Substitutions in a minibinder against a PPOX class F420-dependent oxidoreductase

The target is a PPOX class F420-dependent oxidoreductase from Chloroflexota, possibly a single domain of the protein. Its site combines strands, loops and helices, with aromatic and aliphatic side chains alongside several basic ones.

Target sequence: MSEFDVLNNHRFISLKTYRKNGNAVATPVWFVREDDKLYIMTLPDSGKAKRIRNNNQVEIAPCDGRGNLLGVDYLPAQVRILPEGEESKHADQLFLRRYGWQKRLFGLYHMLTRKKLIYLEITPRQS

Starting binder, a helical design of 75 residues: SEEERKKELEREIEILLAVIRGALEAAKKSGKLTEKFIDEIKEFYYETKNLFEDKYGKVPDSAEEDFLKIIKEFQ

Modelled complex:
Amino acid sequence: MSEFDVLNNHRFISLKTYRKNGNAVATPVWFVREDDKLYIMTLPDSGKAKRIRNNNQVEIAPCDGRGNLLGVDYLPAQVRILPEGEESKHADQLFLRRYGWQKRLFGLYHMLTRKKLIYLEITPRQS
Amino acid sequence: SEEERKKELEREIEILLAVIRGALEAAKKSGKLTEKFIDEIKEFYYETKNLFEDKYGKVPDSAEEDFLKIIKEFQ
Repeated sequence: MSEFDVLNNHRFISLKTYRKNGNAVATPVWFVREDDKLYIMTLPDSGKAKRIRNNNQVEIAPCDGRGNLLGVDYLPAQVRILPEGEESKHADQLFLRRYGWQKRLFGLYHMLTRKKLIYLEITPRQS
Repeated sequence: SEEERKKELEREIEILLAVIRGALEAAKKSGKLTEKFIDEIKEFYYETKNLFEDKYGKVPDSAEEDFLKIIKEFQ
């Protein structure tokens, strides 16, 4: 039994990250799960990436694409930004397997807008 | 600047909607335009929109209105 089992059969999580002043920002994101790890995609200069570089302590909960919570309390987690290389390639392959053509279209869109994606690894933490 | 961010956001929304329309048209021509495909397009829209909002700030309501008009054309 993993704390992340409540995320099974969901496509989005609400990822709550924190500003320096302690205020939270919740953003809905696609995710994939492998064992006790989750992976998400973002832009290197996104708000969540900036907040995570300052404070990698986060909370997550399943949500819909609009960010509406689905009756599950937030779970404490922590985030690591994956370097380019094997770990990012692994996360990319997990997304291709889970999302198929949606991930390919997402990749095409970001190529056309000349944006590079980075991957984040989310793991459980003790609160 | 705020004006540069707003201009970039508007351009990225235009590209997003064009990509979505292209995908829907291709699915229609190939006979693959199903309810499941439309739901997956909606997921793609929200994932991309959520990323924009995290970088650029709130996406205008008109963008979602335009998106829903496109979806309606194919339903």

All structures and outcomes here come from prediction, and none is a laboratory measurement. Each round makes one substitution in the parent, the best binder so far.

Round 1. Arginine goes in place of Glu40, which sits on the binder's second helix and hydrogen-bonds to target Trp101 and Gln102. The variant is far less likely to bind, by the model, and has no reliable pose. Charge reversal near target Arg11 could contribute, but there are no contacts to judge by. The parent stays.

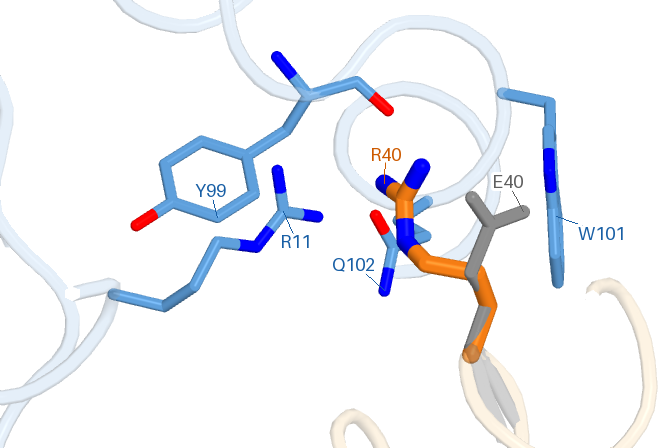
Arginine in place of Glu40, overlaid on the parent's pose near target Arg11, Trp101 and Gln102, with the old side chain gray, the new one orange and target residues blue. In every panel, a dashed line is a polar contact in that particular model; the description keeps to bonds found in a majority of the models.

Round 2. The substitution is tyrosine in place of Lys55, a second-helix residue that forms a salt bridge with target Asp45 but lies close to target Lys115. This is predicted to improve binding, and the variant becomes the parent. The ring rests against the target loop at Leu43, Asp45 and Ser46. Broader packing and relief from like-charge repulsion probably outweigh the lost salt bridge.

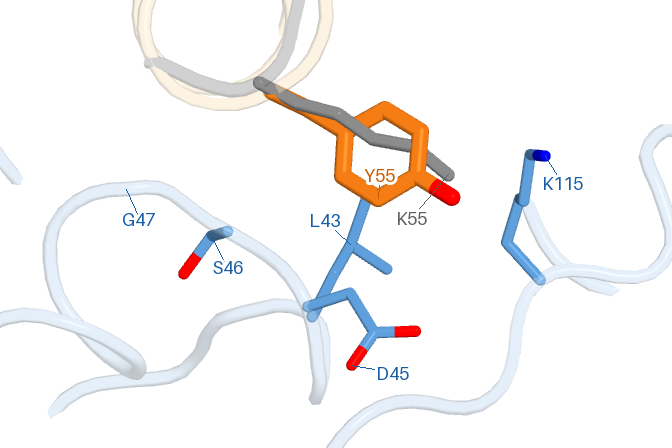
Tyrosine in place of Lys55, with target Leu43, Asp45, Ser46 and Lys115.

Round 3. Arginine in place of Glu40, the partner of target Trp101 and Gln102, is tried on the parent carrying Tyr55. It outperforms that parent in silico and is kept. Arg40 loses the bond to Trp101 but keeps the backbone bond to Gln102, lying against both and against target Arg11 despite their like charges. Binder Tyr55 also reaches target Lys115. The contacts do not explain the reversal from round 1, which suggests that the effect depends on the rest of the binder.

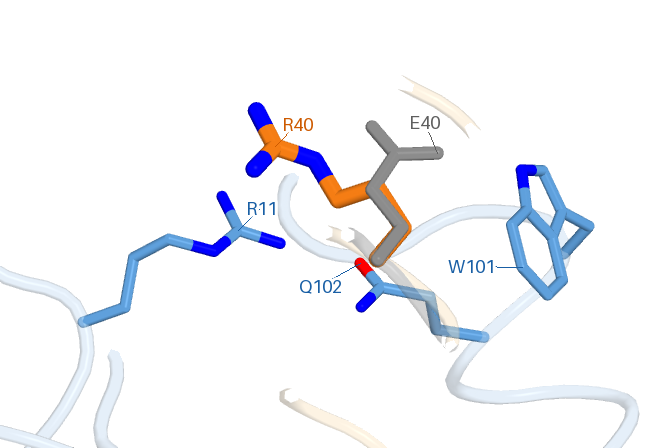
Arginine in place of Glu40, with target Arg11, Trp101 and Gln102.

Round 4. Glutamate goes in place of Leu51, which lies against target Thr42 and Leu43 from the second helix. Binding is predicted to be severely impaired, so leucine stays. Glu51 hydrogen-bonds to Thr42 and the Leu43 backbone and pairs with target Lys48, while binder Tyr55 loses some packing. The new bonds probably cannot repay the cost of stripping water from a carboxylate in a spot suited to a nonpolar group.

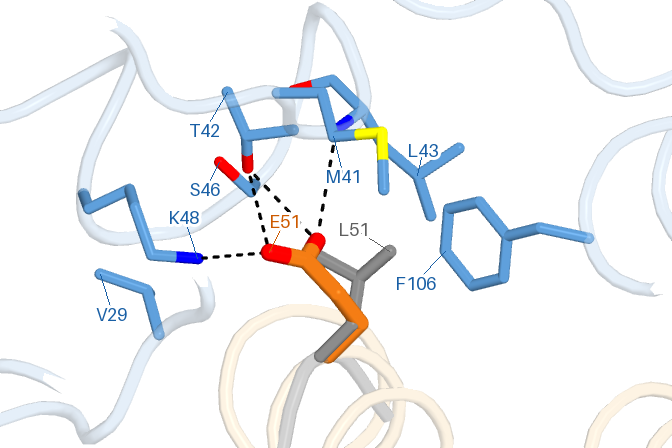
Glutamate in place of Leu51, with target Thr42, Leu43 and Lys48.

Round 5. On the first helix, tyrosine goes in place of Glu12, which has a backbone hydrogen bond with target Tyr109, touches Thr113 and forms a salt bridge with Lys115. The variant performs about equally in silico, and the parent is retained. Tyr12 keeps the Tyr109 bond, adds one to the Thr113 backbone and leans on Lys115, apparently an even trade for the charge pair.

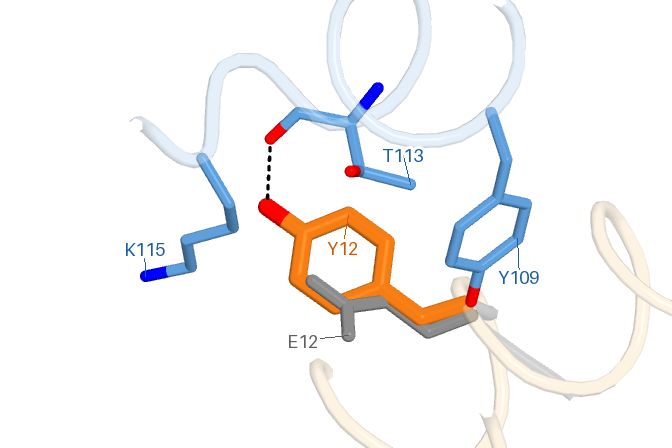
Tyrosine in place of Glu12, with target Tyr109, Thr113 and Lys115.

Round 6. Isoleucine is tried in place of Glu47, which reaches from mid-helix to bond with the backbone of target Trp30 and touch Trp30 and Phe106. The variant underperforms in silico and is dropped. Ile47 meets target Phe12, Val29 and Trp30, but its side chain cannot hydrogen-bond, and binder Phe44, Tyr46 and Leu51 each lose a contact. The backbone bond may matter more than the aromatic surroundings suggest.

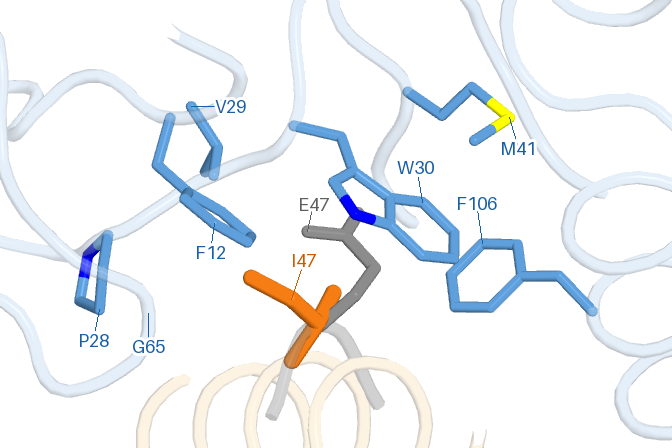
Isoleucine in place of Glu47, with target Phe12, Val29, Trp30 and Phe106.

Round 7. Serine goes in place of Asn50, a second-helix residue that touches target Pro28 and bonds to the Gly65 backbone. By the model, this binder is less likely to bind, so asparagine remains. Ser50 bonds to the Pro28 backbone instead. It is probably too short to link the target's strand and loop as asparagine does.

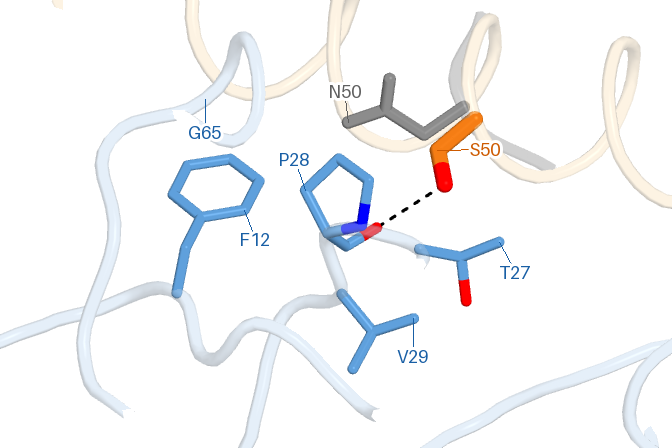
Serine in place of Asn50, with target Pro28 and Gly65.

Round 8. Glutamine goes in place of Asp54, late in the second helix. The aspartate touches target Thr27, bonds to the backbones of Gly47 and Lys48, and forms salt bridges with Lys48 and Arg51. The variant underperforms badly in silico and is discarded. Only the Thr27 contact and a backbone-to-backbone bond with Gly47 survive. A short carboxylate seems well matched to the start of this target helix, where backbone NH groups and positive charges converge.

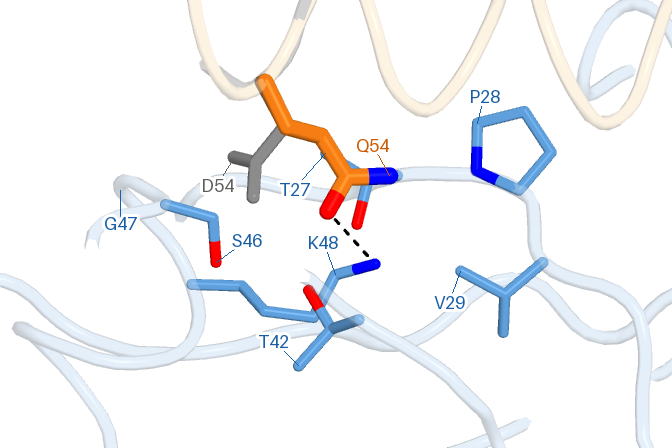
Glutamine in place of Asp54, with target Thr27, Gly47 and Lys48.

Round 9. This round puts tyrosine in place of Glu47, the partner of the target's Trp30 backbone. It is predicted to impair binding and is not kept. Tyr47 contacts target Phe12, Trp30, Met41 and Phe106 and bonds to the Met41 backbone, but the Trp30 bond disappears. Binder Phe44 and Thr48 also lose contacts, so the ring may be displacing its neighbors.

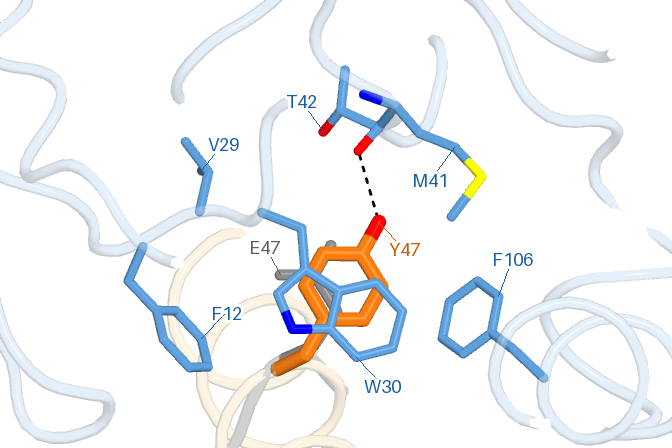
Tyrosine in place of Glu47, with target Phe12, Trp30, Met41 and Phe106.

Round 10. Leucine goes in place of Val19, a first-helix residue touching only target Leu105. The model makes this variant more likely to bind, and it becomes the parent. Leu19 reaches target Leu105, Leu108, Tyr109 and Leu112. The longer side chain probably covers more of this hydrophobic helix face, and leucine also favors helices more than valine does.

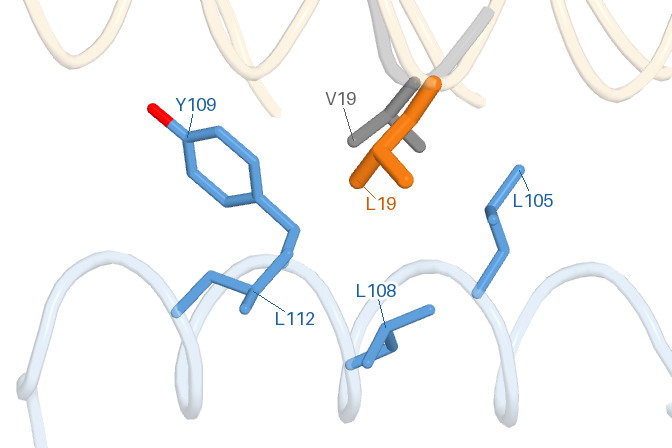
Leucine in place of Val19, with target Leu105, Leu108, Tyr109 and Leu112.

Round 11. The substitution is leucine in place of Ile41, which rests on target Trp101 from the second helix. Predicted binding is essentially unchanged, and isoleucine stays. Leu41 makes the same contact, suggesting that either branching pattern suits the indole.

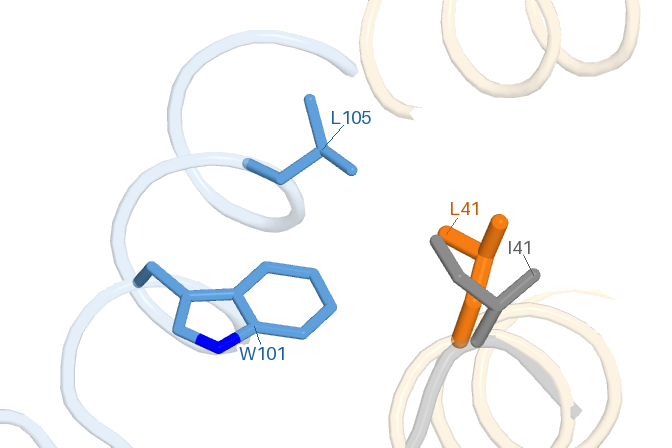
Leucine in place of Ile41, with target Trp101 and Leu105.

Round 12. Methionine goes in place of Glu43, a second-helix residue that pairs with target Arg11, touches Phe12 and hydrogen-bonds to Gln102. The variant is much less likely to bind, by the model, and is set aside. No dependable pose emerges. Methionine cannot form the salt bridge, and the acid may also temper repulsion between target Arg11 and binder Arg40.

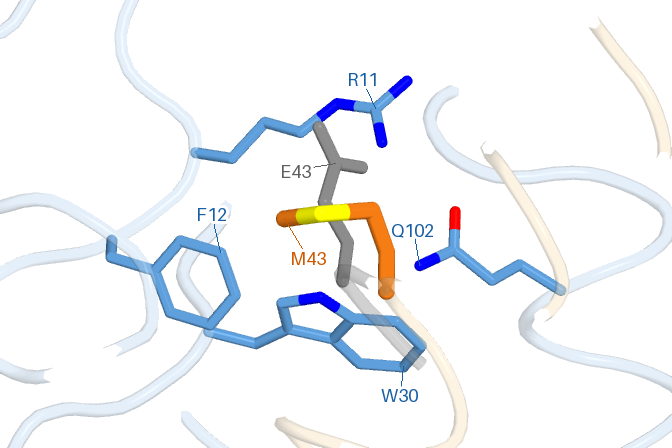
Methionine in place of Glu43, with target Arg11, Phe12 and Gln102.

Round 13. Glutamate goes in place of Phe44, whose ring extends from the second helix to target Trp30, Leu105 and Phe106. A large impairment of binding is predicted, and the parent stands. The model cannot place the variant with confidence. Swapping a ring for a charge in this hydrophobic cluster probably removes an anchor.

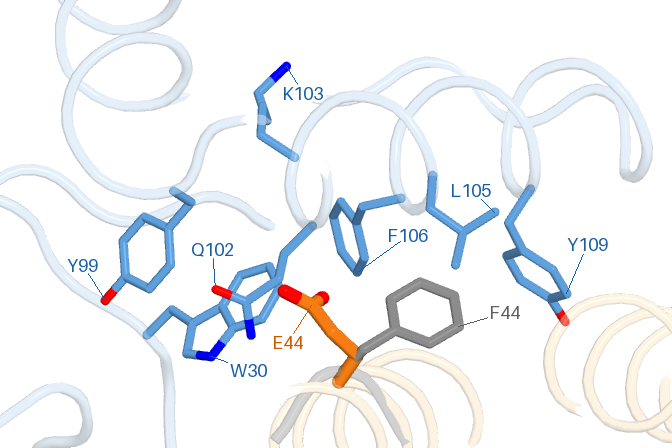
Glutamate in place of Phe44, overlaid on the parent's pose near target Trp30, Leu105 and Phe106.

Round 14. Arginine is tried in place of Glu47, which still bonds to the target's Trp30 backbone and touches Phe106. It underperforms by a wide margin in silico and is dropped. Arg47 lies against target Phe12, Trp30 and Phe106 without that bond, and binder Phe44 loses Trp30. If the backbone partner is an NH group, as seems likely, arginine offers it no acceptor.

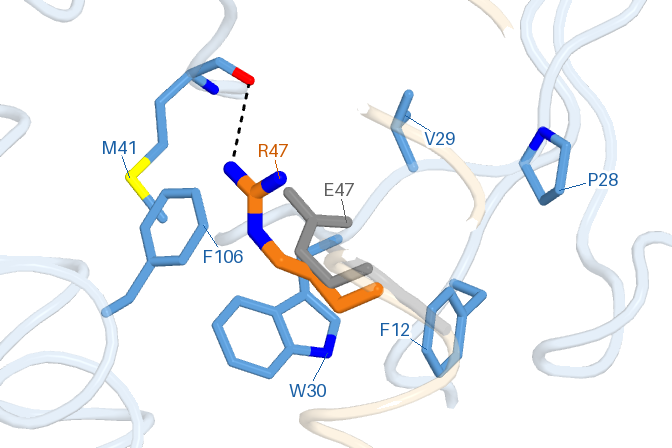
Arginine in place of Glu47, with target Phe12, Trp30 and Phe106.

Round 15. Tryptophan goes in place of Glu47, beside target Trp30 and Phe106. This is predicted to impair binding greatly, so glutamate remains. Trp47 touches target Phe12, Val29, Trp30, Met41 and Phe106, while binder Leu16 and Thr48 lose target Tyr109. Every replacement tried here forfeits the Trp30 backbone bond, and extra packing apparently does not compensate.

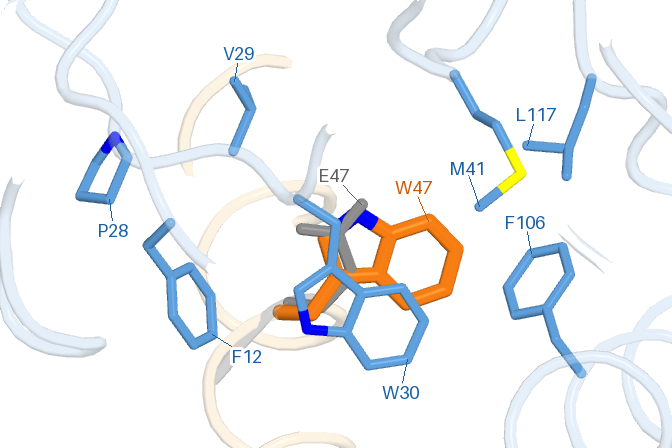
Tryptophan in place of Glu47, with target Phe12, Val29, Trp30, Met41 and Phe106.

Round 16. Leucine goes in place of Phe52, which leans on target Tyr109 from the second helix. The variant outperforms the parent in silico and is kept. Leu52 only grazes Tyr109, so its own contacts do not explain the gain. Binder Glu47 now touches target Val29 and binder Tyr55 regains target Ser46, hinting that the smaller residue lets the helix settle.

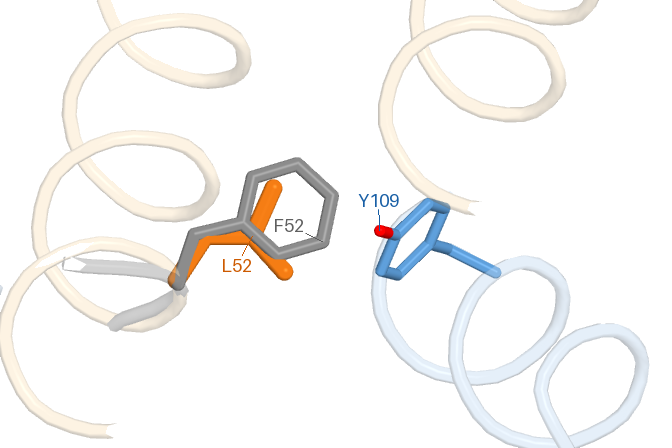
Leucine in place of Phe52, with target Tyr109.

The best design carries Leu19, Arg40, Leu52 and Tyr55. It has a confidently modelled interface and far outperforms the starting binder in silico.

Final binder: SEEERKKELEREIEILLALIRGALEAAKKSGKLTEKFIDRIKEFYYETKNLLEDYYGKVPDSAEEDFLKIIKEFQ

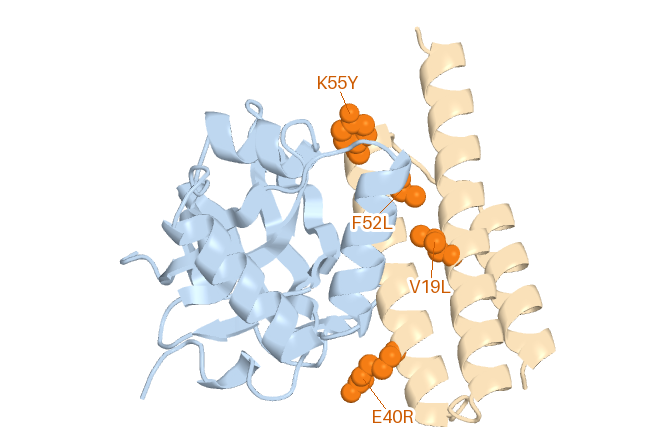
The final complex, with the target pale blue, the binder pale orange and side chains that differ from the start as orange spheres.

The predictions favor an interface carried mainly by the binder's second helix, with three acids in specific places: Glu43 at target Arg11, Glu47 at the target's Trp30 backbone, and Asp54 at target Gly47, Lys48 and Arg51. Binder Asn50 supplies the reach to target Gly65. Between and beside these, they favor nonpolar packing: binder Phe44 in the target's Trp30 cluster, Leu51 on target Thr42 and Leu43, Leu19 along the target's leucine-rich helix, and Tyr55 on the target's Asp45 loop.

Binder positions 12 and 41 tolerate the alternatives tried, leucine is preferred to phenylalanine at 52, and Arg40 is favored only in the background containing Tyr55. The predictions disfavor putting an acid at 44 or 51, shortening Asn50, neutralizing Glu43 or Asp54, and trading the backbone bond of Glu47 for more packing.